Mutating a nanobody against a cystatin domain-containing protein

Target, a eukaryotic cystatin domain-containing protein: MSSVSKNQMGPVKDVDPKIAEIVSTREIKHAAIHALHEKHRENKMHKFVEDNFQEHVQAWKPLKYAEEVVAYGVNYFVKVQIAPTLCVHIRVHRQKHHDVWDFYSLHETIKHNQATCIWTIDEPLVYFNA

Starting nanobody (both chains are numbered sequentially): QVQLVESGGGLVQPGGSLRLSCAASGFTSDKILYAWFRQAPGKEREGVSWLLAITGDTTYVDSVKDRFTISRHNANNTVYLQMNMLKPEDTAIYYCAALPLSGRVRIGRSSYYWGQGTQVTVSS

The two are predicted to dock like this:
Amino acid sequence: MSSVSKNQMGPVKDVDPKIAEIVSTREIKHAAIHALHEKHRENKMHKFVEDNFQEHVQAWKPLKYAEEVVAYGVNYFVKVQIAPTLCVHIRVHRQKHHDVWDFYSLHETIKHNQATCIWTIDEPLVYFNA
Amino acid sequence: QVQLVESGGGLVQPGGSLRLSCAASGFTSDKILYAWFRQAPGKEREGVSWLLAITGDTTYVDSVKDRFTISRHNANNTVYLQMNMLKPEDTAIYYCAALPLSGRVRIGRSSYYWGQGTQVTVSS
């Protein structure tokens, strides 16, 4: 690694088997679904989260990812399908010197004038710092 | 102070049932992923079931699906594992675990709170 840049997300790629495995661990999957559920309660957005959370856990399919190399590890931004037309975008981090992964957040957007973490499958994965 | 105290382990014949209990105290919110893990002799500790406290949603590994049921009694914050149709391969120390979901969520054993474990032995 020759350099680390702030807020420099690399190109979006099809997810590879290693990244798919990591973001599909029970800990990350449940942390992400919990974050989605909490946002739904906070904003009362029933239309975008009509399927039960069990269905989202079972439909969980990573599609795309990008990475940002930073001083103390790598940030991964991952587009994950949770229903036929719906996705979440998650941020996880791998520590530089340890095989330790952290779930950071879901990418928040605005739909119907309310914050949500639900994206459509066609919306692009973009950088977020949250 | 967070504490998890397991009980209900024991010796049971194949095909039998046991109900494990985990008294959870010291948590102030429903932002918890509760889990049961087990460790068989000579093997790594593995998760077997999970319960997301805020929604009640549950998941299981395939080897225990339809035989084990995780549940939670909200009033006394006790997490249960009902184990039916027990097999010799279910023999293990069973651990109650809790993963706080507030803020960053670290993957790995250090991120869970752990009980001390209860032995389950399935033998004829």

All structures and binding outcomes here are a model's predictions, not laboratory measurements.

1. Problem: How does L52I, in the binder's CDR2, compare with the starting design, our first baseline? Solution: It ranks lower. L52 packs against the target's helical H34, whereas the variant has no reliable placement. Isoleucine branches closer to the backbone, so shape may matter as much as hydrophobicity.

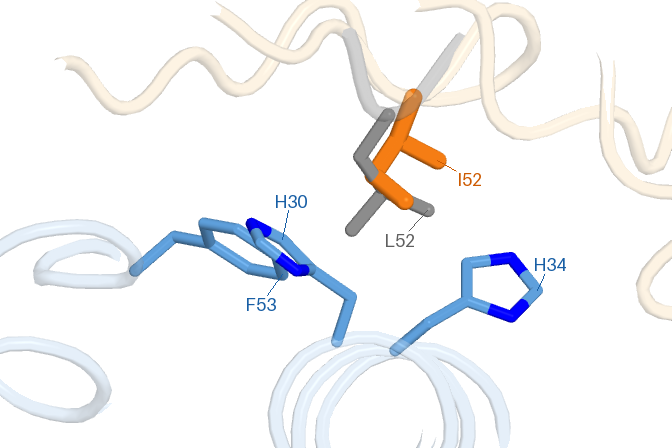
L52I near target H30, H34 and F53, with the old side chain gray, the new one orange and target residues blue. Here and below, any dashes link polar atoms that lie close in one sampled model; a bond that most other predictions lack is treated as absent in the text.

2. Problem: What about D57G/R106V, in CDR2 and CDR3? Solution: This is a poorer predicted binder. D57 only grazes target Q54, while R106 lies against target V100 and forms a salt bridge with D102. Valine cannot pair charges, and glycine loosens the loop. Either could explain the uncertain docking.

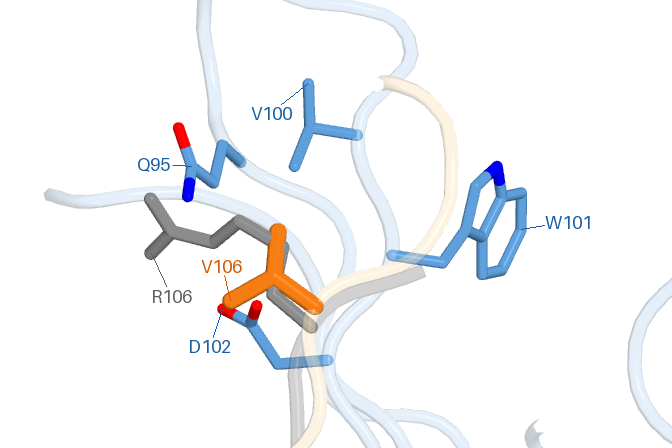
R106V near target Q95, V100, W101 and D102.

3. Problem: Does I54P/Y112H, in CDR2 and CDR3, help? Solution: It ranks lower. I54 rests on target H34 and H37, and Y112 packs against and hydrogen-bonds to target E27. Proline constrains the backbone and histidine has less reach than tyrosine, but without a dependable pose neither can be singled out.

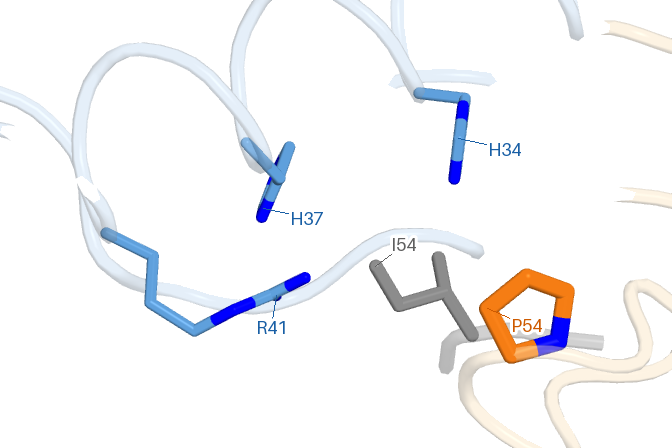
I54P near target H34, H37 and R41.

4. Problem: How does D57P/L101F, in the same loops, fare? Solution: By the model, it is less likely to bind. D57 is marginal to the interface, while L101 sits against target A31 and H34. The variant finds no convincing position, perhaps because phenylalanine crowds the helix or proline distorts CDR2.

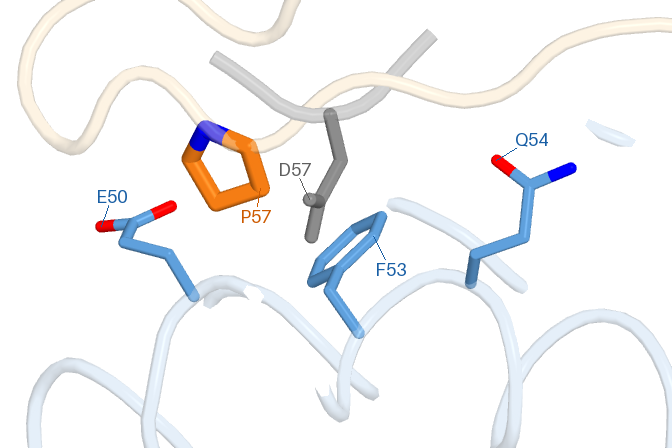
D57P near target E50, F53 and Q54.

5. Problem: What does L99Y do in CDR3? Solution: It makes a poorer predicted binder. L99 packs against target E27. Tyrosine could in principle hydrogen-bond to that glutamate, yet the docking becomes uncertain, suggesting that the ring fits badly.

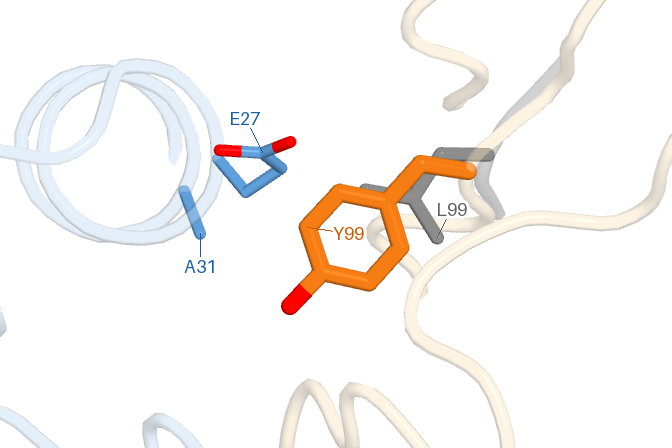
L99Y near target E27 and A31.

6. Problem: What follows from L52G/I54L, both in CDR2? Solution: The variant ranks lower. Both original residues cover target H34, and I54 also reaches H37. Glycine removes a packing side chain altogether, a plausible reason that no firm pose emerges, though I54L may contribute.

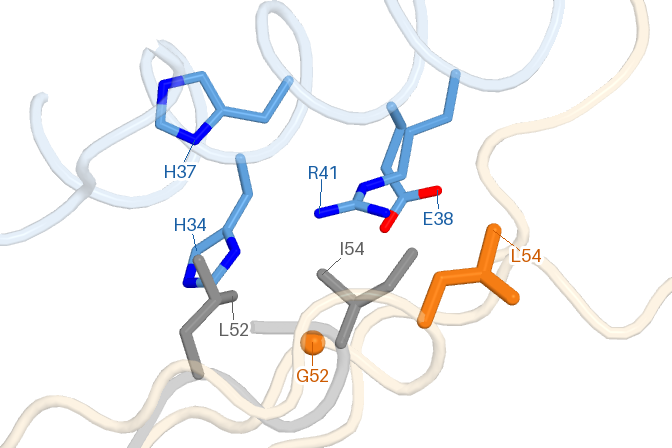
L52G/I54L near target H34, H37, E38 and R41.

7. Problem: Where does T59D/V105P, in CDR2 and CDR3, stand? Solution: It ranks higher and becomes the baseline. T59 hydrogen-bonds to target R26, whereas D59 forms salt bridges with R26 and K29 and a hydrogen bond to H30. Proline, lacking an amide hydrogen, gives up V105's backbone bond to target F103 and only brushes F103 and Y104. The acid's match to a basic patch probably outweighs that loss, though the mutations arrive together.

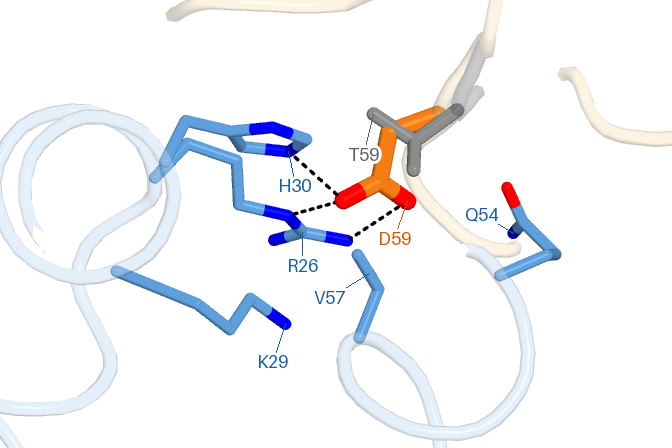
T59D near target R26, K29, H30, Q54 and V57.

8. Problem: How does L52R/L99H, in CDR2 and CDR3, compare? Solution: It is a much poorer predicted binder. In the baseline, L52 packs on target H34 and F53, and L99 on E27. The variant cannot be placed with confidence, possibly because polar side chains are costly to bury at these sites.

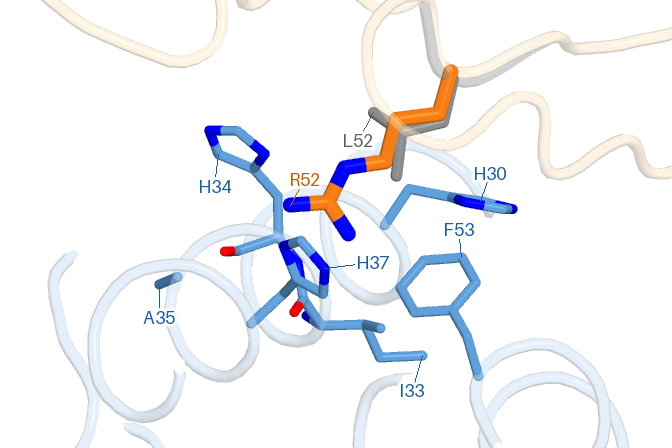
L52R, overlaid on the baseline pose, near target H30, I33, H34, H37 and F53.

9. Problem: What happens with T58G/D59R in CDR2? Solution: It ranks lower. The binder adopts a different pose, and neither position keeps a steady contact. Gone are T58's backbone hydrogen bond to target Q54 and D59's salt bridges. Repulsion between arginine and target R26 and K29 is a likely cause, although glycine may also unsettle the loop.

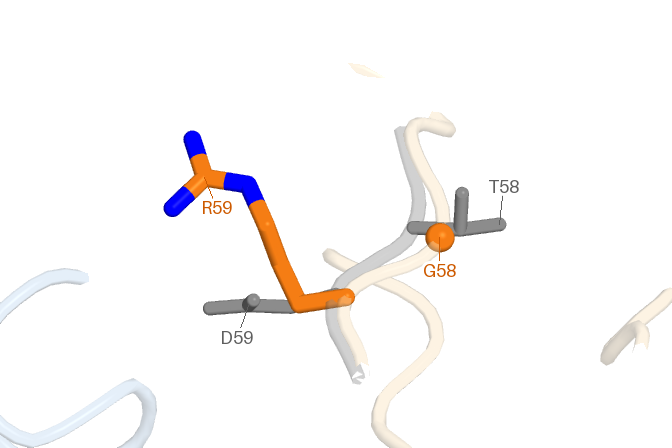
T58G/D59R, with the old binder overlaid on the new pose and no target residue near enough to draw.

10. Problem: And R106Y/Y112N, both in CDR3? Solution: The model finds it far less likely to bind. R106 here lies along target D102 and Y104, and Y112 bonds to E27. Asparagine may be too short to replace that tyrosine, but the pose is unreliable and R106Y could share the blame.

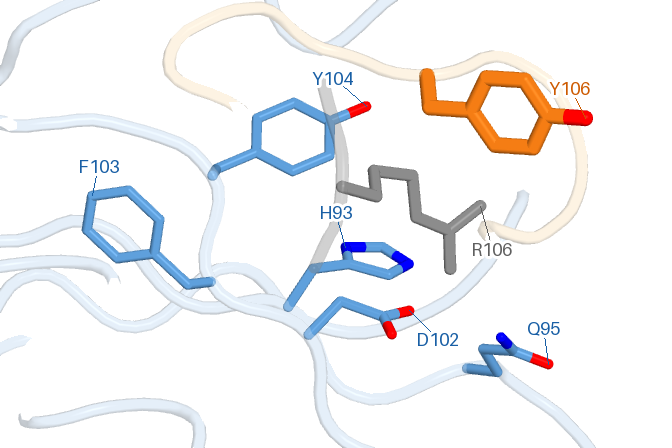
R106Y, overlaid on the baseline pose, near target Q95, D102, F103 and Y104.

11. Problem: What does D57S do in CDR2? Solution: It ranks far higher and is carried forward. D57 packs on target F53, while S57 packs on both F53 and Q54, and the binder's D59 gains packing against target H30. A small neutral side chain presumably sits more easily against an aromatic ring than a charge does.

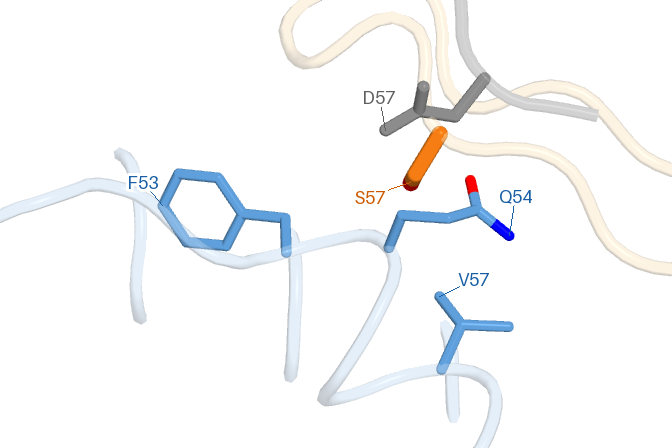
D57S near target F53, Q54 and V57.

12. Problem: Does R106S, in CDR3, matter? Solution: The ranking is about the same, so the baseline stays. R106 now only skims target Q95 and D102, and serine packs against D102. The binder's I54 and R109 gain contact with target H34 and V100, respectively. Arginine seems dispensable in this background.

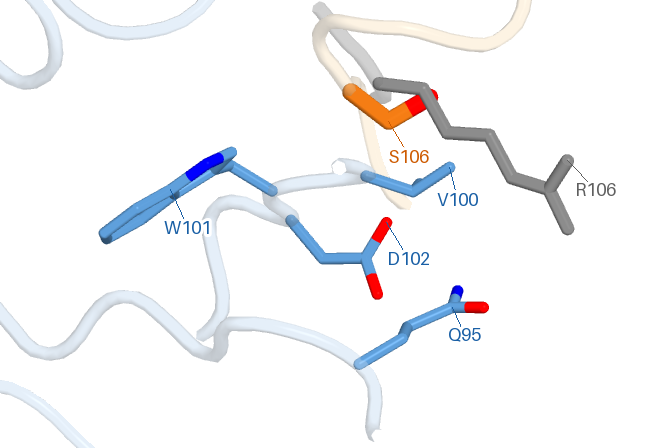
R106S near target Q95, V100, W101 and D102.

13. Problem: What about W50F/I54T in CDR2? Solution: Predicted binding is essentially unchanged, and the variant is not kept. F50 packs on target R26 as tryptophan does, suggesting that either ring serves. T54 trades isoleucine's contact with target H37 for packing and a hydrogen bond at H34.

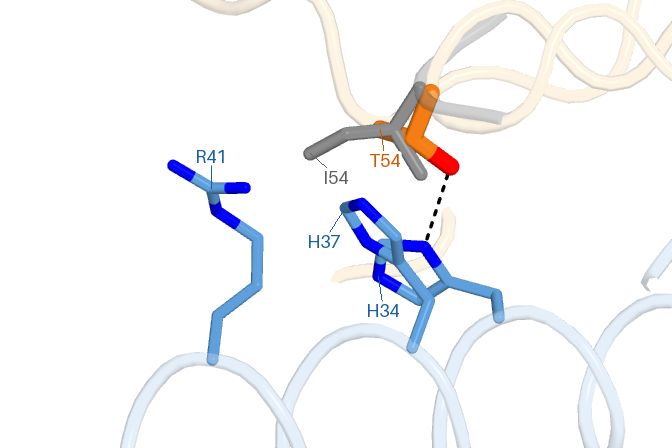
I54T near target H34, H37 and R41.

14. Problem: How does L33K/T58D, in CDR1 and CDR2, fare? Solution: It ranks far lower. L33 packs on target H30, and T58's backbone bonds to target Q54. No trustworthy pose remains. Lysine brings positive charge toward an already basic patch, which may be the trouble, but T58D is not tested alone.

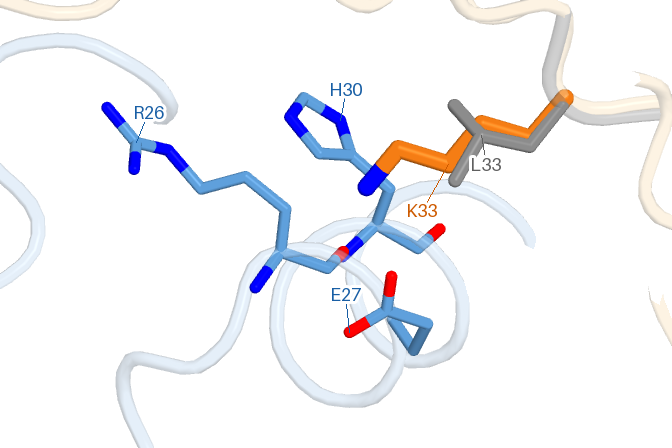
L33K, overlaid on the baseline pose, near target R26, E27 and H30.

15. Problem: What comes of I54A/P105V, which trims a CDR2 side chain and restores the original valine in CDR3? Solution: This is a better predicted binder and the new baseline. Alanine keeps isoleucine's contact with target H37. Where P105 only packs on target F103, V105 regains the backbone hydrogen bond to it and packs on E27 and A31. Restored pairing with the target's strand is a plausible explanation, though alanine may also help.

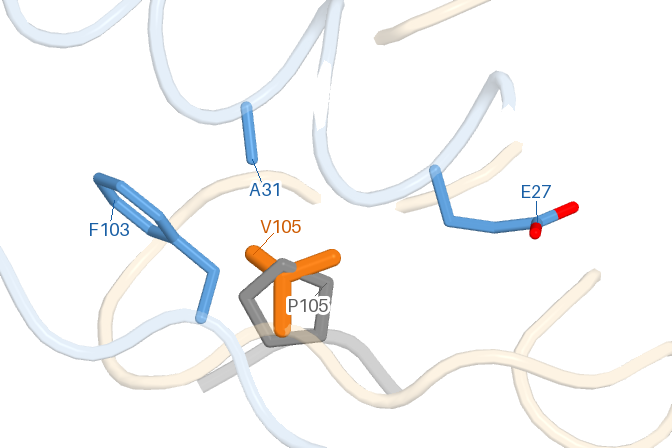
P105V near target E27, A31 and F103.

16. Problem: What does L101H do in CDR3? Solution: It makes a far poorer predicted binder. Leucine packs on target A31 and H34, but histidine keeps only A31. In CDR2, S57 loses target Q54 and D59 loses target H30, and new contacts from the binder's L33, L52 and T58 apparently do not compensate. A polar ring seems ill suited to this spot on the helix.

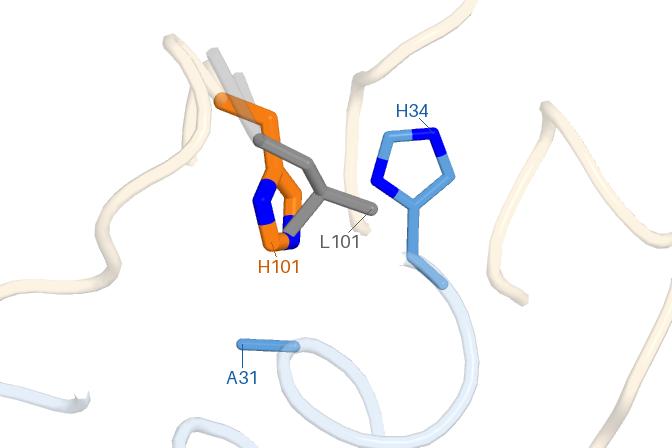
L101H near target A31 and H34.

17. Problem: How does D59E, in CDR2, compare? Solution: It ranks about level, and the baseline keeps aspartate. Glutamate preserves the salt bridges to target R26 and K29 and the hydrogen bond to H30, although the binder's framework Y60 loses its backbone bond to R26. Charge appears to matter more than length.

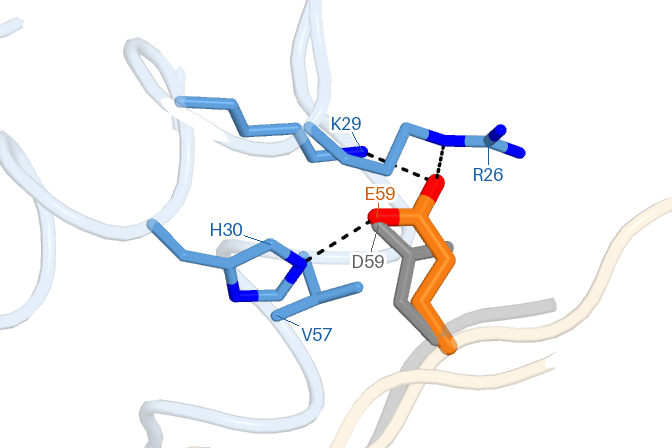
D59E near target R26, K29, H30 and V57.

18. Problem: What happens with W50E/I107T, in CDR2 and CDR3? Solution: The variant is far less likely to bind, by the model. E50 replaces tryptophan's packing on target R26 with a salt bridge and hydrogen-bonds to H30. T107 retains target I28 and the backbone pairing with W101, but loses I22 and T25. The binder's L52 and T55 also shed contacts. The new polar bonds probably cannot repay the lost hydrophobic packing, though which mutation costs more is unresolved.

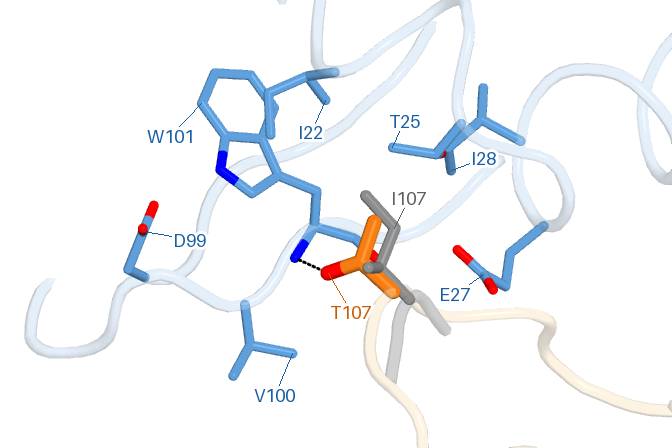
I107T near target I22, T25, I28, V100 and W101.

The best design overall is variant 15, which carries I54A/D57S/T59D. It ranks far higher than the start, and its interface is predicted with confidence.

Its sequence: QVQLVESGGGLVQPGGSLRLSCAASGFTSDKILYAWFRQAPGKEREGVSWLLAATGSTDYVDSVKDRFTISRHNANNTVYLQMNMLKPEDTAIYYCAALPLSGRVRIGRSSYYWGQGTQVTVSS

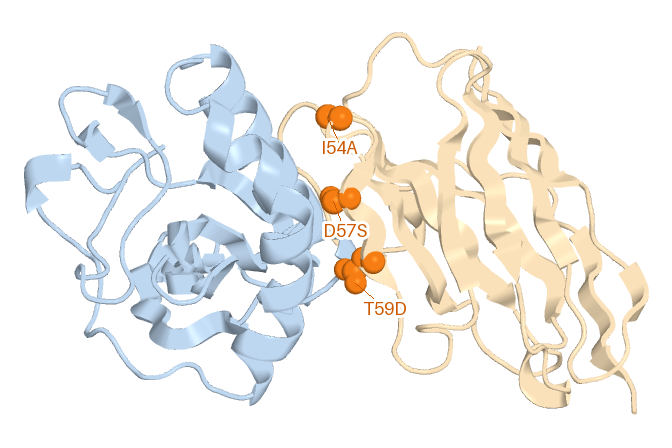
The final complex, with the target pale blue, the binder pale orange and side chains that differ from the start as orange spheres.

What does this target want from a binder? The predictions favor an acid, aspartate or glutamate, at binder position 59, facing target R26 and K29. They favor small, neutral serine at 57, against target F53 and Q54. Along the target's helix, they favor leucines at binder positions 33, 52, 99 and 101, an aromatic ring at 50, and Y112 reaching target E27. At the target's strand, they favor binder V105 and I107, whose backbones pair with F103 and W101 while their side chains pack against the helical face. Binder positions 54 and 106 appear more forgiving.

The predictions argue against reshaping L52 or putting tyrosine at 99 or histidine at 101. With less certainty, because the evidence comes from paired mutations, they also disfavor positive charge near the target's basic patch, proline in CDR2 or at 105, and trading hydrophobic packing for polar bonds at 50 and 107.